# Study Guide: A Nanobody Against a Glutaredoxin-Related Protein

A loop tryptophan is the most distinctive feature of this binding site: a broad aromatic surface beside greasy neighbours, with a patch of acidic side chains not far away. The target is glutaredoxin-related protein 5, mitochondrial, from *Bursaphelenchus xylophilus*. The binder is a nanobody, which reaches the target mainly through its three variable loops, CDR1, CDR2 and CDR3. Every structure here is modelled, and every verdict on binding comes from computed interface scores, not from experiments.

Target sequence: MLRQLFSIAVSQGRRFATTPQLLGNLSPQLKSKIQGLVDQGDVVLFMKGSPEQPMCGFSKTAKMILEFHQIPFKSVDVLVDEDVRNGIKEYSDWPTIPQLYVKGQFVGGSDILLQMHKDGELTEMFQSHGIKSKFSDQDK

Starting nanobody sequence: QVQLVESGGGLVQPGRSLRLSCAASGYKLRLHVTAWYRQAPGKQRELVASIYPGGITRYADSVKGRFTISRDNGKNTVYLQMNSLKPEDTAVYYCNVHTGGYWGQGTQVTVSS

Predicted starting complex, target first:
């Protein structure tokens, strides 16, 4: 009883049975969790810290750009879950935080957001996703 | 209506090159993430290369140094230059715009002696 329950409870057969399929990829459980986080709203920012207390300059920049454009967003603080922090980089194939998702799709990090903001393209980008921003009504 | 049309696939010998094209209408590719995926028979579709609005590119490890993704904003077209092709590159190649989940029809690449 204890040894069989230990074998089942340890689920290390999961490592042997499914490990080759999971090596170099997200586990199905982590992928499902990240997909749920990505889908929690129209705009989701994975960041270090929270919008109220960003914990790095890049995360602060990303949140400030979204706020300037009056884009409502949900945030995920990757510092509270190392599996999510590492997993979101593999999910998007993007090596850094922050990461912005719009309607479930990765659109870029702070450098891309800042460049589009400076070029005046960010309003058009959000409009192409069906998301209104501070300046979107100017092009009627 | 968004349309993506891939072209440029074919049968080539190992070590040769191909250039795939993905022409878009109804969508400005410079504003979105565009990617090439591939799917070999019996395998899951895998990401090959991505190009981001700022011109930043990313590659799967299996193609780094051999493949180059690029974009011509004037032609609204994304390219995949495929050099030093190997038999394991054989697949149907798909163009994808991440925004809205748009896919092309696919173009077959076969690398065989």
């Amino acid at each position: 009883m204890l040894r069989q329950l230990f074998s089942i409870a340890v689920s290390q057969g999961r490592r042997f049975a499914t490990t080759p399929q999971l090596l170099g990829n997200l586990s199905p459980q982590l992928k499902s969790k990240i997909q749920g986080l990505v889908d929690q709203g129209d705009v989701v920012l994975f960041m270090k810290g929270s919008p109220e207390q960003p914990m790095c300059g890049f995360s602060k920049t990303a949140k400030m750009i979204l706020e300037f454009h009056q884009i409502p967003f949900k945030s995920v603080d990757v510092l509270v879950d190392e599996d999510v922090r590492n997993g979101i980089k593999e999910y998007s194939d993007w090596p850094t935080i922050p990461q912005l998702y719009v309607k479930g799709q990765f659109v870029g990090g702070s450098d891309i957001l800042l460049q589009m903001h400076k070029d005046g393209e960010l309003t058009e980008m959000f409009q192409s996703h069906g998301i209104k921003s501070k300046f979107s009504d100017q092009d009627k | 209506q968004v349309q993506l049309v891939e072209s440029g696939g074919g049968l080539v010998q190992p070590g040769r090159s191909l250039r795939l094209s993905c022409a878009a209408s109804g969508y400005k590719l410079r504003l979105h993430v565009t990617a090439w995926y591939r799917q070999a028979p019996g395998k899951q579709r895998e990401l090959v290369a991505s190009i981001y609005p700022g011109g930043i590119t990313r590659y799967a490890d299996s193609v780094k140094g051999r493949f180059t993704i690029s974009r011509d904003n004037g032609k609204n077209t994304v390219y995949l230059q495929m050099n030093s092709l190997k038999p394991e590159d054989t697949a149907v190649y798909y163009c994808n715009v991440h925004t809205g989940g748009y896919w092309g029809q696919g173009t077959q690449v076969t690398v065989s002696s």

Numbering runs sequentially along each chain. The tryptophan is the target's Trp94. Near it lie the target's Phe106 and Ile112, and its helices supply Glu121, Glu124, Ser128 and His129. Each mutant below is compared with the current lead, which at first is the starting nanobody.

## Thr30, Gln52 and Glu58

Is the mutant with threonine in place of Arg30 (CDR1), glutamine in place of Tyr52 and glutamate in place of Arg58 (both CDR2) a gain-of-affinity variant?

Prediction: No, the three edits together reduce predicted affinity, and the lead stays. In the lead, Arg30 forms salt bridges with the target's Glu121 and Glu124, Tyr52 lies against Trp94, Phe106 and Ile112, and the Arg58 side chain hydrogen-bonds to the backbone of Asp93. The mutant's pose is too uncertain to show replacement contacts. A likely factor is that threonine has no charge to offer the two glutamates.

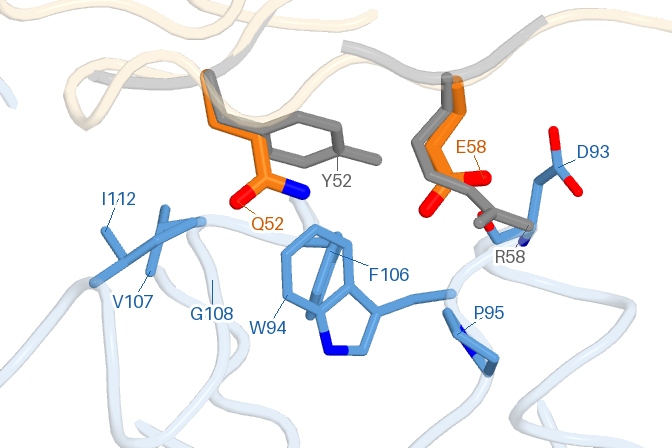
Glutamine in place of Tyr52 and glutamate in place of Arg58 near the target's Asp93, Trp94, Phe106 and Ile112, with old side chains gray, new ones orange and the target blue; the mutant is laid onto the earlier pose. These views use one predicted model apiece and draw its polar contacts as dashes; a bond that most other predictions lack is treated as absent in the text.

## Arg27 and Ala30

Are arginine in place of Tyr27 and alanine in place of Arg30, both in CDR1, harmful or helpful to the modelled complex?

Prediction: Harmful; the lead is unchanged. Tyr27 has no steady target contact in this lead, whereas Arg30 pairs with Glu121 and Glu124. The model does not place the mutant reliably. Alanine's small, uncharged side chain cannot replace those charge pairs, which probably matters, though the two edits are not separated.

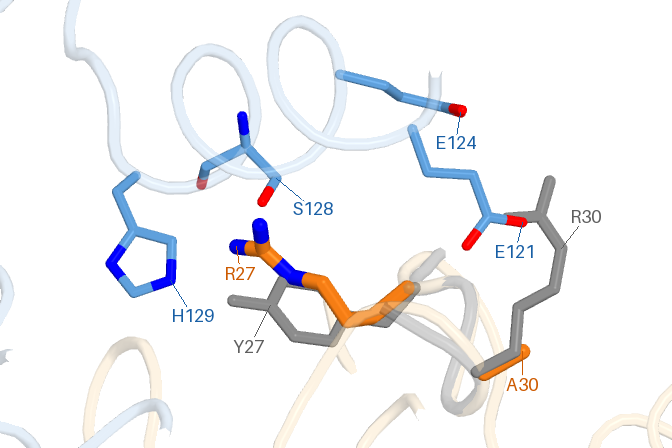
Arginine in place of Tyr27 and alanine in place of Arg30 near the target's Glu121, Glu124, Ser128 and His129, with the mutant laid onto the earlier pose.

## Leu30 and Thr52

Tag the mutant with leucine in place of Arg30 and threonine in place of Tyr52: better, worse or tie?

Prediction: Worse, so neither edit is carried forward. The lead's Arg30 bridges the target's two glutamates, and its Tyr52 covers Trp94, Phe106 and Ile112. No trustworthy new contacts can be read. Leucine is greasy but uncharged, and threonine lacks an aromatic ring, so both edits may contribute to the predicted loss.

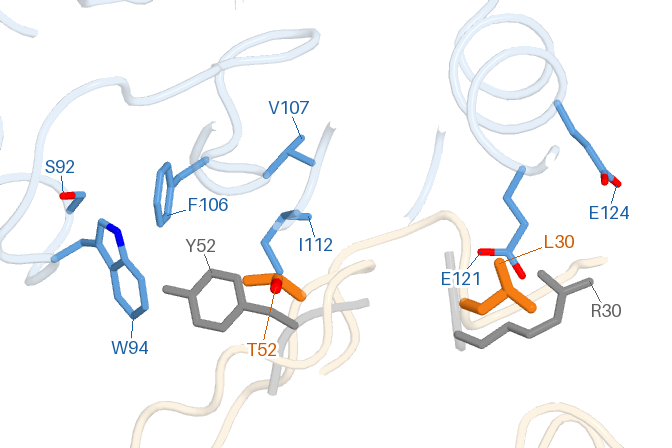
Leucine in place of Arg30 and threonine in place of Tyr52 near the target's Trp94, Phe106, Ile112, Glu121 and Glu124.

## Pro31, Ile33 and Leu52

Do proline in place of Leu31, isoleucine in place of Val33 (both CDR1) and leucine in place of Tyr52 improve or worsen predicted binding?

Prediction: They worsen it, and the lead holds. Leu31 rests on the target's Glu124, Val33 only grazes Phe106 and Val107, and Tyr52 makes the broad contact with Trp94 and its neighbours. The mutant has no dependable pose. Losing the tyrosine ring is one plausible cause; the result says little about isoleucine at position 33 by itself.

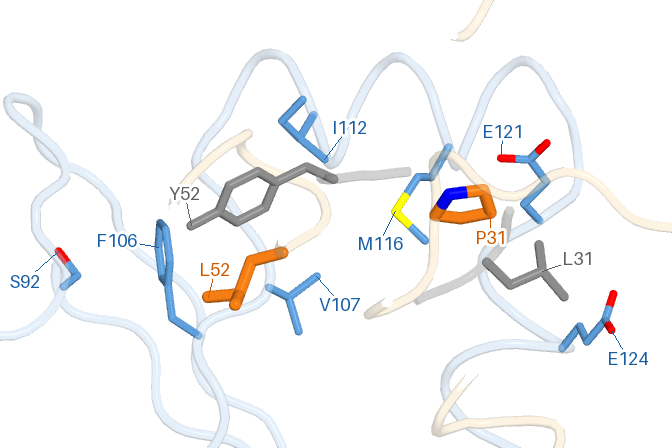
Proline in place of Leu31 and leucine in place of Tyr52 near the target's Phe106, Ile112, Met116, Glu121 and Glu124.

## Ile30 and Trp52

Does the mutant with isoleucine in place of Arg30 and tryptophan in place of Tyr52 gain affinity?

Prediction: No, predicted affinity falls, and the lead remains. Tryptophan keeps an aromatic side chain at position 52, where Tyr52 meets Trp94, Phe106 and Ile112. Isoleucine, however, cannot form Arg30's salt bridges with Glu121 and Glu124. That lost charge is a reasonable suspect, but the uncertain pose leaves the role of the larger tryptophan open.

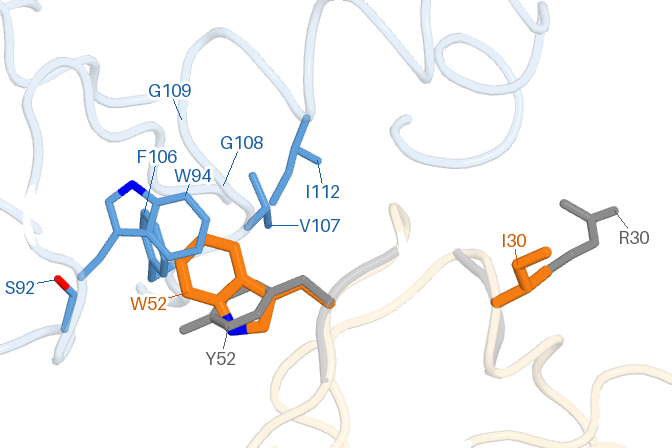
Tryptophan in place of Tyr52 and isoleucine in place of Arg30 near the target's Trp94, Phe106, Val107 and Ile112, with the mutant laid onto the earlier pose.

## Leu28, Lys30 and Lys52

Are leucine in place of Lys28, lysine in place of Arg30 and lysine in place of Tyr52 harmful or helpful to the complex?

Prediction: Harmful, with no change of lead. Lys28 forms a salt bridge with the target's Glu124, alongside Arg30's bridges to Glu121 and Glu124, while Tyr52 covers the greasy patch. Position 30 stays positive here, but leucine removes the charge at position 28 and lysine removes the ring at position 52. Either loss could weaken the modelled interface; the new contacts are not resolved.

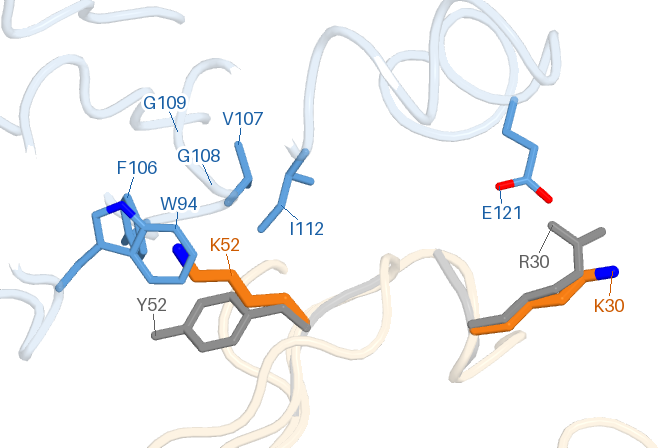
Lysine in place of Tyr52 and lysine in place of Arg30 near the target's Trp94, Phe106, Ile112 and Glu121, with the mutant laid onto the earlier pose.

## Ile30 and Val98

How should the mutant with isoleucine in place of Arg30 and valine in place of His98 (CDR3) be tagged: better, worse or tie?

Prediction: Worse, and the lead stays put. His98 makes only marginal contact with the target's Gln105, so Arg30 has more visible contacts to lose. Isoleucine carries no charge for Glu121 or Glu124, a likely contributor. The model gives no reliable view of what valine does.

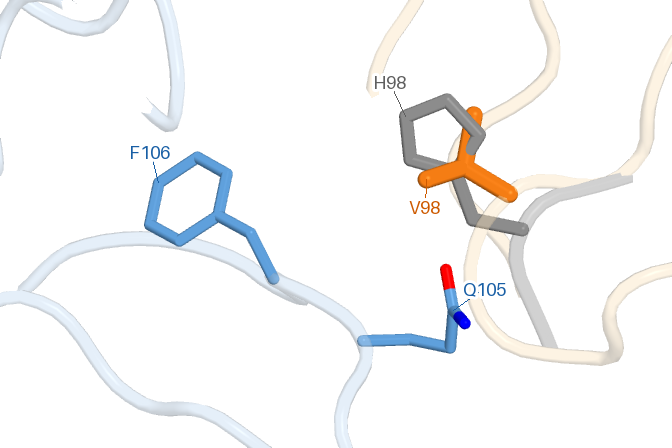
Valine in place of His98 near the target's Gln105 and Phe106, with the mutant laid onto the earlier pose.

## Pro33, Lys98 and His99

Can you tell whether proline in place of Val33, lysine in place of His98 and histidine in place of Thr99 improve or worsen predicted binding?

Prediction: They improve it, and all three edits enter the current lead. The pose shifts. Pro33 now rests on the target's Val107, the Lys98 side chain hydrogen-bonds to the backbone of Ser92, and His99 lies against Tyr91. Thr99's former contacts with His129 are gone, but Tyr27 gains a hydrogen bond to Gln105. The broader CDR3 contact may explain the gain, without showing which edit matters most.

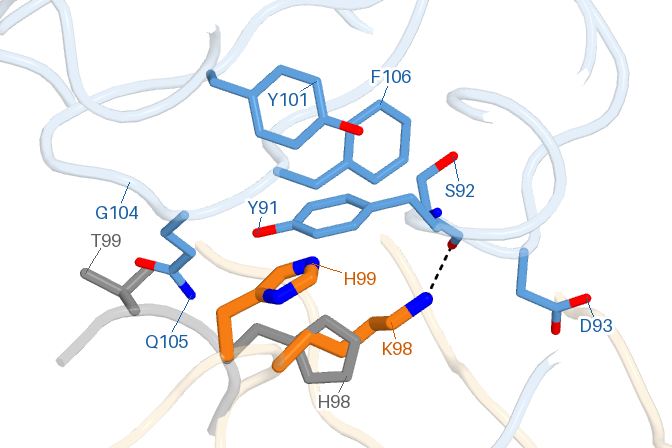
Histidine in place of Thr99 and lysine in place of His98 near the target's Tyr91, Ser92, Gln105 and Phe106, with the old binder laid onto the new pose.

## Phe30, Glu52 and Pro97

Is the mutant with phenylalanine in place of Arg30, glutamate in place of Tyr52 and proline in place of Val97 (CDR3) a gain-of-affinity variant?

Prediction: No, it reduces predicted affinity by a large margin, so the lead is kept. Arg30 still bridges Glu121 and Glu124 in this lead, Tyr52 still covers Trp94, Phe106 and Ile112, and Val97 only brushes Gln105. The mutant's contacts cannot be trusted. Phenylalanine removes a positive charge facing acids, while glutamate puts a negative charge where an aromatic ring met greasy residues; both changes look unfavorable.

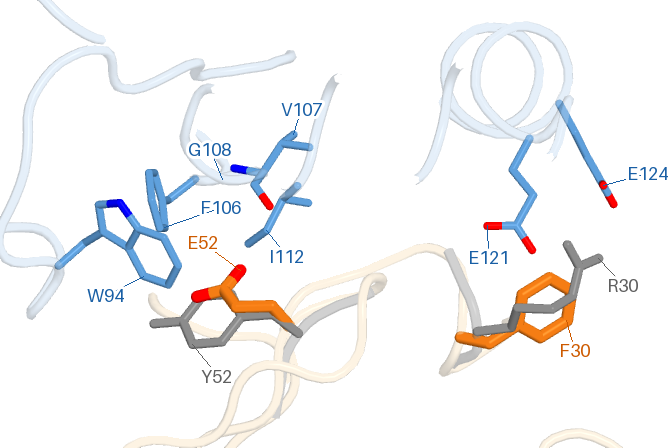
Glutamate in place of Tyr52 and phenylalanine in place of Arg30 near the target's Trp94, Phe106, Ile112, Glu121 and Glu124, with the mutant laid onto the earlier pose.

## Asn98 and Pro100

Are asparagine in place of Lys98 and proline in place of Gly100, both in CDR3, harmful or helpful to the complex?

Prediction: Helpful, by a large predicted margin; both edits join the lead. Lys98 gives up its bond to the backbone of Ser92. Asn98 instead lies against Gln105, and its side chain hydrogen-bonds to the backbone of Phe106. Pro100 lightly meets Tyr91 and Gly104. With the shifted pose, His99 and Phe106 pair backbone to backbone, and Tyr27 hydrogen-bonds to His129. Asparagine's compact polar side chain plausibly suits this polar strand edge, but proline's share is unknown.

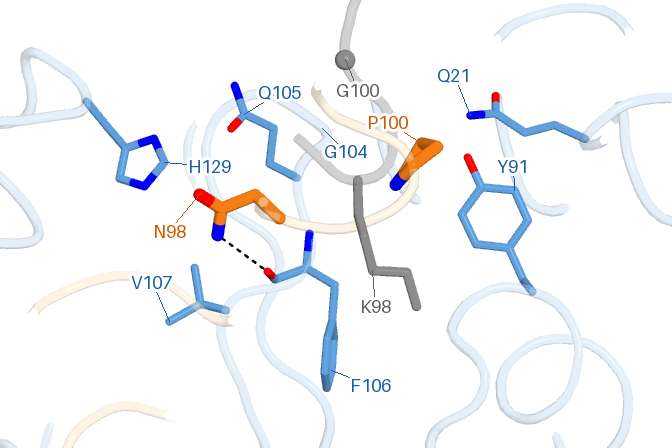
Asparagine in place of Lys98 and proline in place of Gly100 near the target's Tyr91, Gly104, Gln105, Phe106 and His129.

## Ile33 and Met58

Tag the mutant with isoleucine in place of Pro33 and methionine in place of Arg58: better, worse or tie?

Prediction: Better, and both edits are carried forward. Pro33 touches Val107; Ile33 reaches both Phe106 and Val107, a sensible greasy match. Arg58 lies against Trp94 and Pro95, while Met58 merely skims Trp94. Elsewhere, Tyr27 settles on His129 and Pro100 on Tyr91. Asn98 trades its bond to Phe106's backbone for one to Gln105, and Ile56 loses Ile112. The gain therefore comes despite thinner contact at position 58.

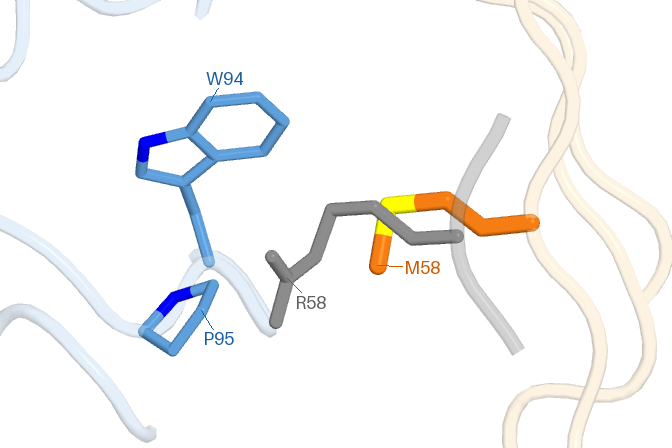
Methionine in place of Arg58 near the target's Trp94 and Pro95.

## Gln27, Ser53 and Ala54

Do glutamine in place of Tyr27, serine in place of Pro53 and alanine in place of Gly54 (the last two in CDR2) improve or worsen predicted binding?

Prediction: They worsen it greatly, and the lead stands. Tyr27 now hydrogen-bonds to Gln105 and His129 and lies against both, as well as Ser128; Gln27 scarcely meets Ser128. Ser53 keeps Met116 but loses Ile112, while Ala54 gains contact with Gln115. Pro100 and Tyr102 also lose contacts. Losing the aromatic Tyr27 probably weighs heavily, though the edits arrive together.

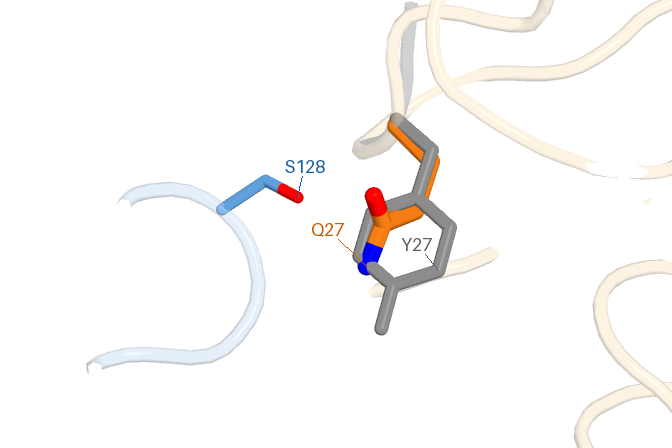
Glutamine in place of Tyr27 near the target's Ser128, with the old binder laid onto the new pose.

## Lys30, Phe31 and Lys52

Is there a gain in affinity from lysine in place of Arg30, phenylalanine in place of Leu31 and lysine in place of Tyr52?

Prediction: No, predicted affinity drops sharply, leaving the lead unchanged. Lys30 keeps the salt bridge with Glu121 but loses Glu124. Phe31 touches the same residues as Leu31: Met116, Glu121, Glu124 and Met125. Lys52 still meets Trp94 and Ile112 and even adds a salt bridge with Asp111. Yet Tyr27 loses its hydrogen bonds to Gln105 and His129. Those losses may outweigh the new charge pair.

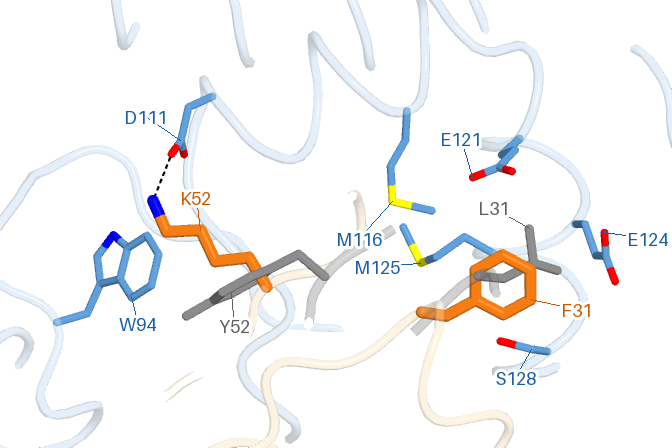
Phenylalanine in place of Leu31 and lysine in place of Tyr52 near the target's Trp94, Asp111, Met116, Glu121 and Glu124.

## Arg58 and Lys98

Are arginine in place of Met58 and lysine in place of Asn98 harmful or helpful to the complex?

Prediction: Harmful, and strongly so; the lead keeps Met58 and Asn98. Arg58 gains a salt bridge with Asp93, a side-chain hydrogen bond to that residue's backbone, and contact with Trp94. Lys98, however, only skims Ser92, losing Asn98's hydrogen bond and contact with Gln105. Tyr27 also loses Ser128 and His129. Those losses plausibly outweigh the gains at position 58.

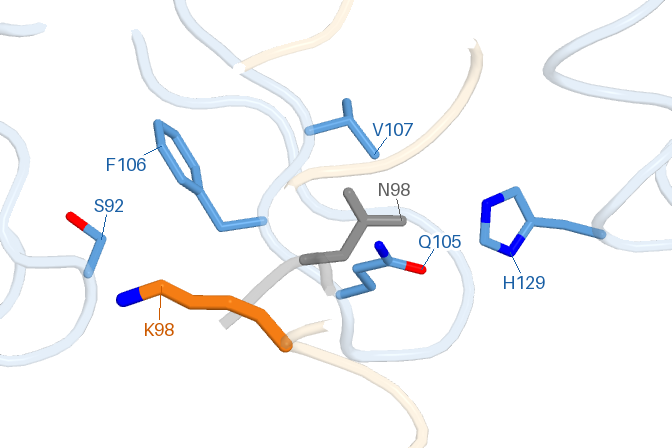
Lysine in place of Asn98 near the target's Ser92, Gln105, Phe106 and His129.

## Asn28 and Phe53

Which tag fits the mutant with asparagine in place of Lys28 and phenylalanine in place of Pro53: better, worse or tie?

Prediction: Worse, so the lead persists. Lys28's salt bridge with Glu124 shrinks to a slight contact from the uncharged Asn28. Pro53 touches Ile112 and Met116; Phe53 spreads over Gln115, Met116, Asp119 and Glu121 but loses Ile112. The missing charge pair is a plausible cause, and phenylalanine's wider reach does not compensate in the prediction.

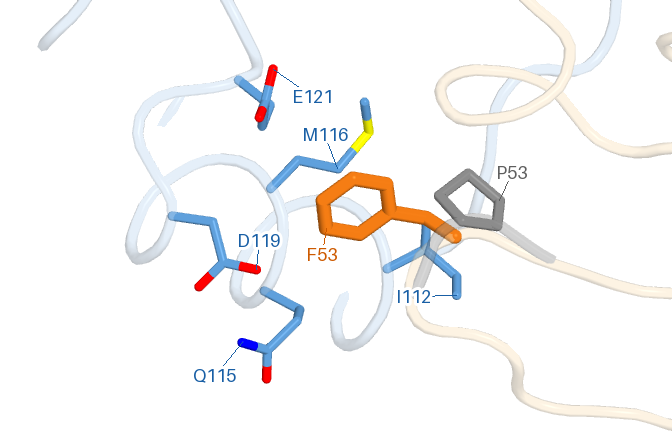
Phenylalanine in place of Pro53 near the target's Ile112, Gln115, Met116, Asp119 and Glu121, with the old binder laid onto the new pose.

## Leu98 and Ser99

Can you tell whether leucine in place of Asn98 and serine in place of His99 improve or worsen predicted binding?

Prediction: They worsen it by a wide margin, and the lead is retained. Asn98 hydrogen-bonds to Gln105. The His99 side chain bonds to the backbone of Tyr91, while its own backbone pairs with that of Phe106. The mutant's placement is unreliable, so the fate of these contacts is unclear. Leucine cannot hydrogen-bond through its side chain, a likely handicap beside Gln105.

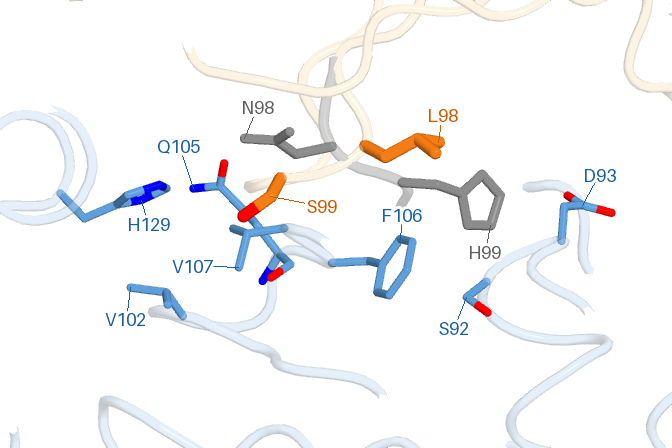
Serine in place of His99 and leucine in place of Asn98 near the target's Ser92, Gln105, Phe106 and His129, with the mutant laid onto the earlier pose.

## Leu27, Arg28 and Lys30

Does the mutant with leucine in place of Tyr27, arginine in place of Lys28 and lysine in place of Arg30 gain affinity?

Prediction: No, it reduces predicted affinity greatly, and the lead stays. Arg28 preserves the salt bridge with Glu124, but Lys30 keeps only Glu121. Leu27 has no steady contact in place of Tyr27's bonds to Gln105 and His129, and Tyr102 also loses Gln105. Leucine lacks both an aromatic ring and a polar group, which probably contributes to the loss.

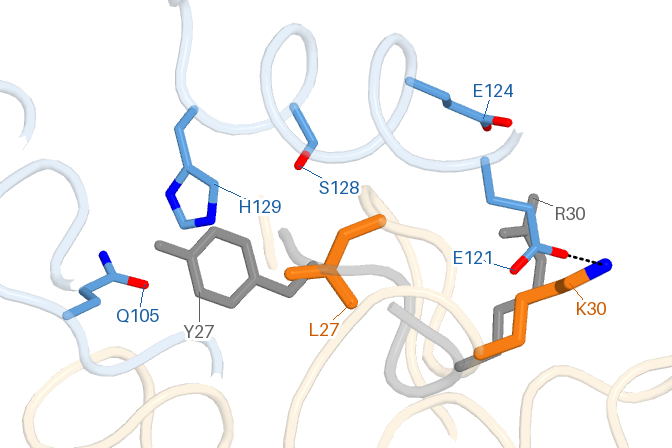
Leucine in place of Tyr27 and lysine in place of Arg30 near the target's Gln105, Glu121, Glu124, Ser128 and His129.

## The overall best

The best design is the lead carrying Ile33, Met58, Asn98, His99 and Pro100. Its predicted improvement over the starting nanobody is large.

Final nanobody sequence: QVQLVESGGGLVQPGRSLRLSCAASGYKLRLHITAWYRQAPGKQRELVASIYPGGITMYADSVKGRFTISRDNGKNTVYLQMNSLKPEDTAVYYCNVNHPGYWGQGTQVTVSS

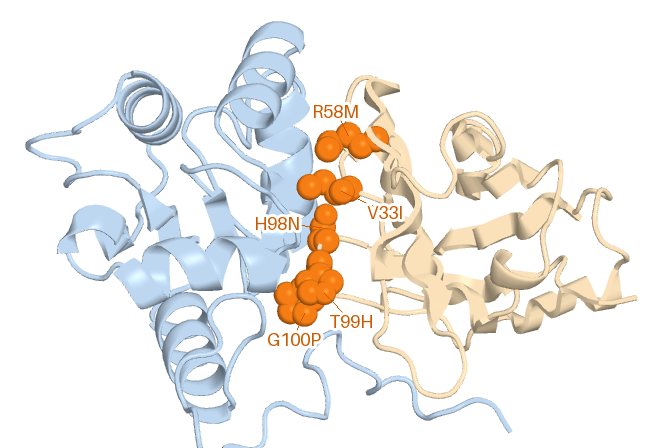
The whole final complex, with the target pale blue, the binder pale orange, and the side chains that differ from the start shown as orange spheres.

## What this target wants from a binder

The predictions favor positive charge in CDR1 facing the target's Glu121 and Glu124. Arg30 meets both, and none of its tested replacements belongs to a winning mutant; lysine, where its contacts can be read, keeps only Glu121. Position 28 also appears to want a positive side chain for Glu124. Tyr27 becomes valuable once the pose shifts, serving Gln105 and His129 with both a ring and a polar group.

For the greasy surface around Trp94 and Ile112, the predictions favor keeping Tyr52. Even tryptophan, or a lysine with an extra salt bridge, appears only in losing mutants. Pro53 likewise outlasts serine and phenylalanine. Isoleucine at position 33 suits Phe106 and Val107 in the final setting, although it also appears in an early losing combination.

In CDR3, the favored pattern is a compact polar Asn98 beside Gln105, His99 near Tyr91 and Phe106, and Pro100 against Tyr91. Position 58 seems more tolerant: methionine succeeds there with little contact.

The predictions advise against uncharged side chains opposite the glutamates, acidic ones at positions 52 and 58, and greasy ones at position 98. They also warn against judging a mutant by one new contact, since a salt bridge gained in one place can accompany larger losses elsewhere. Every mutant combines edits, so these position-by-position lessons remain inferences, and whether the final design truly binds is unknown.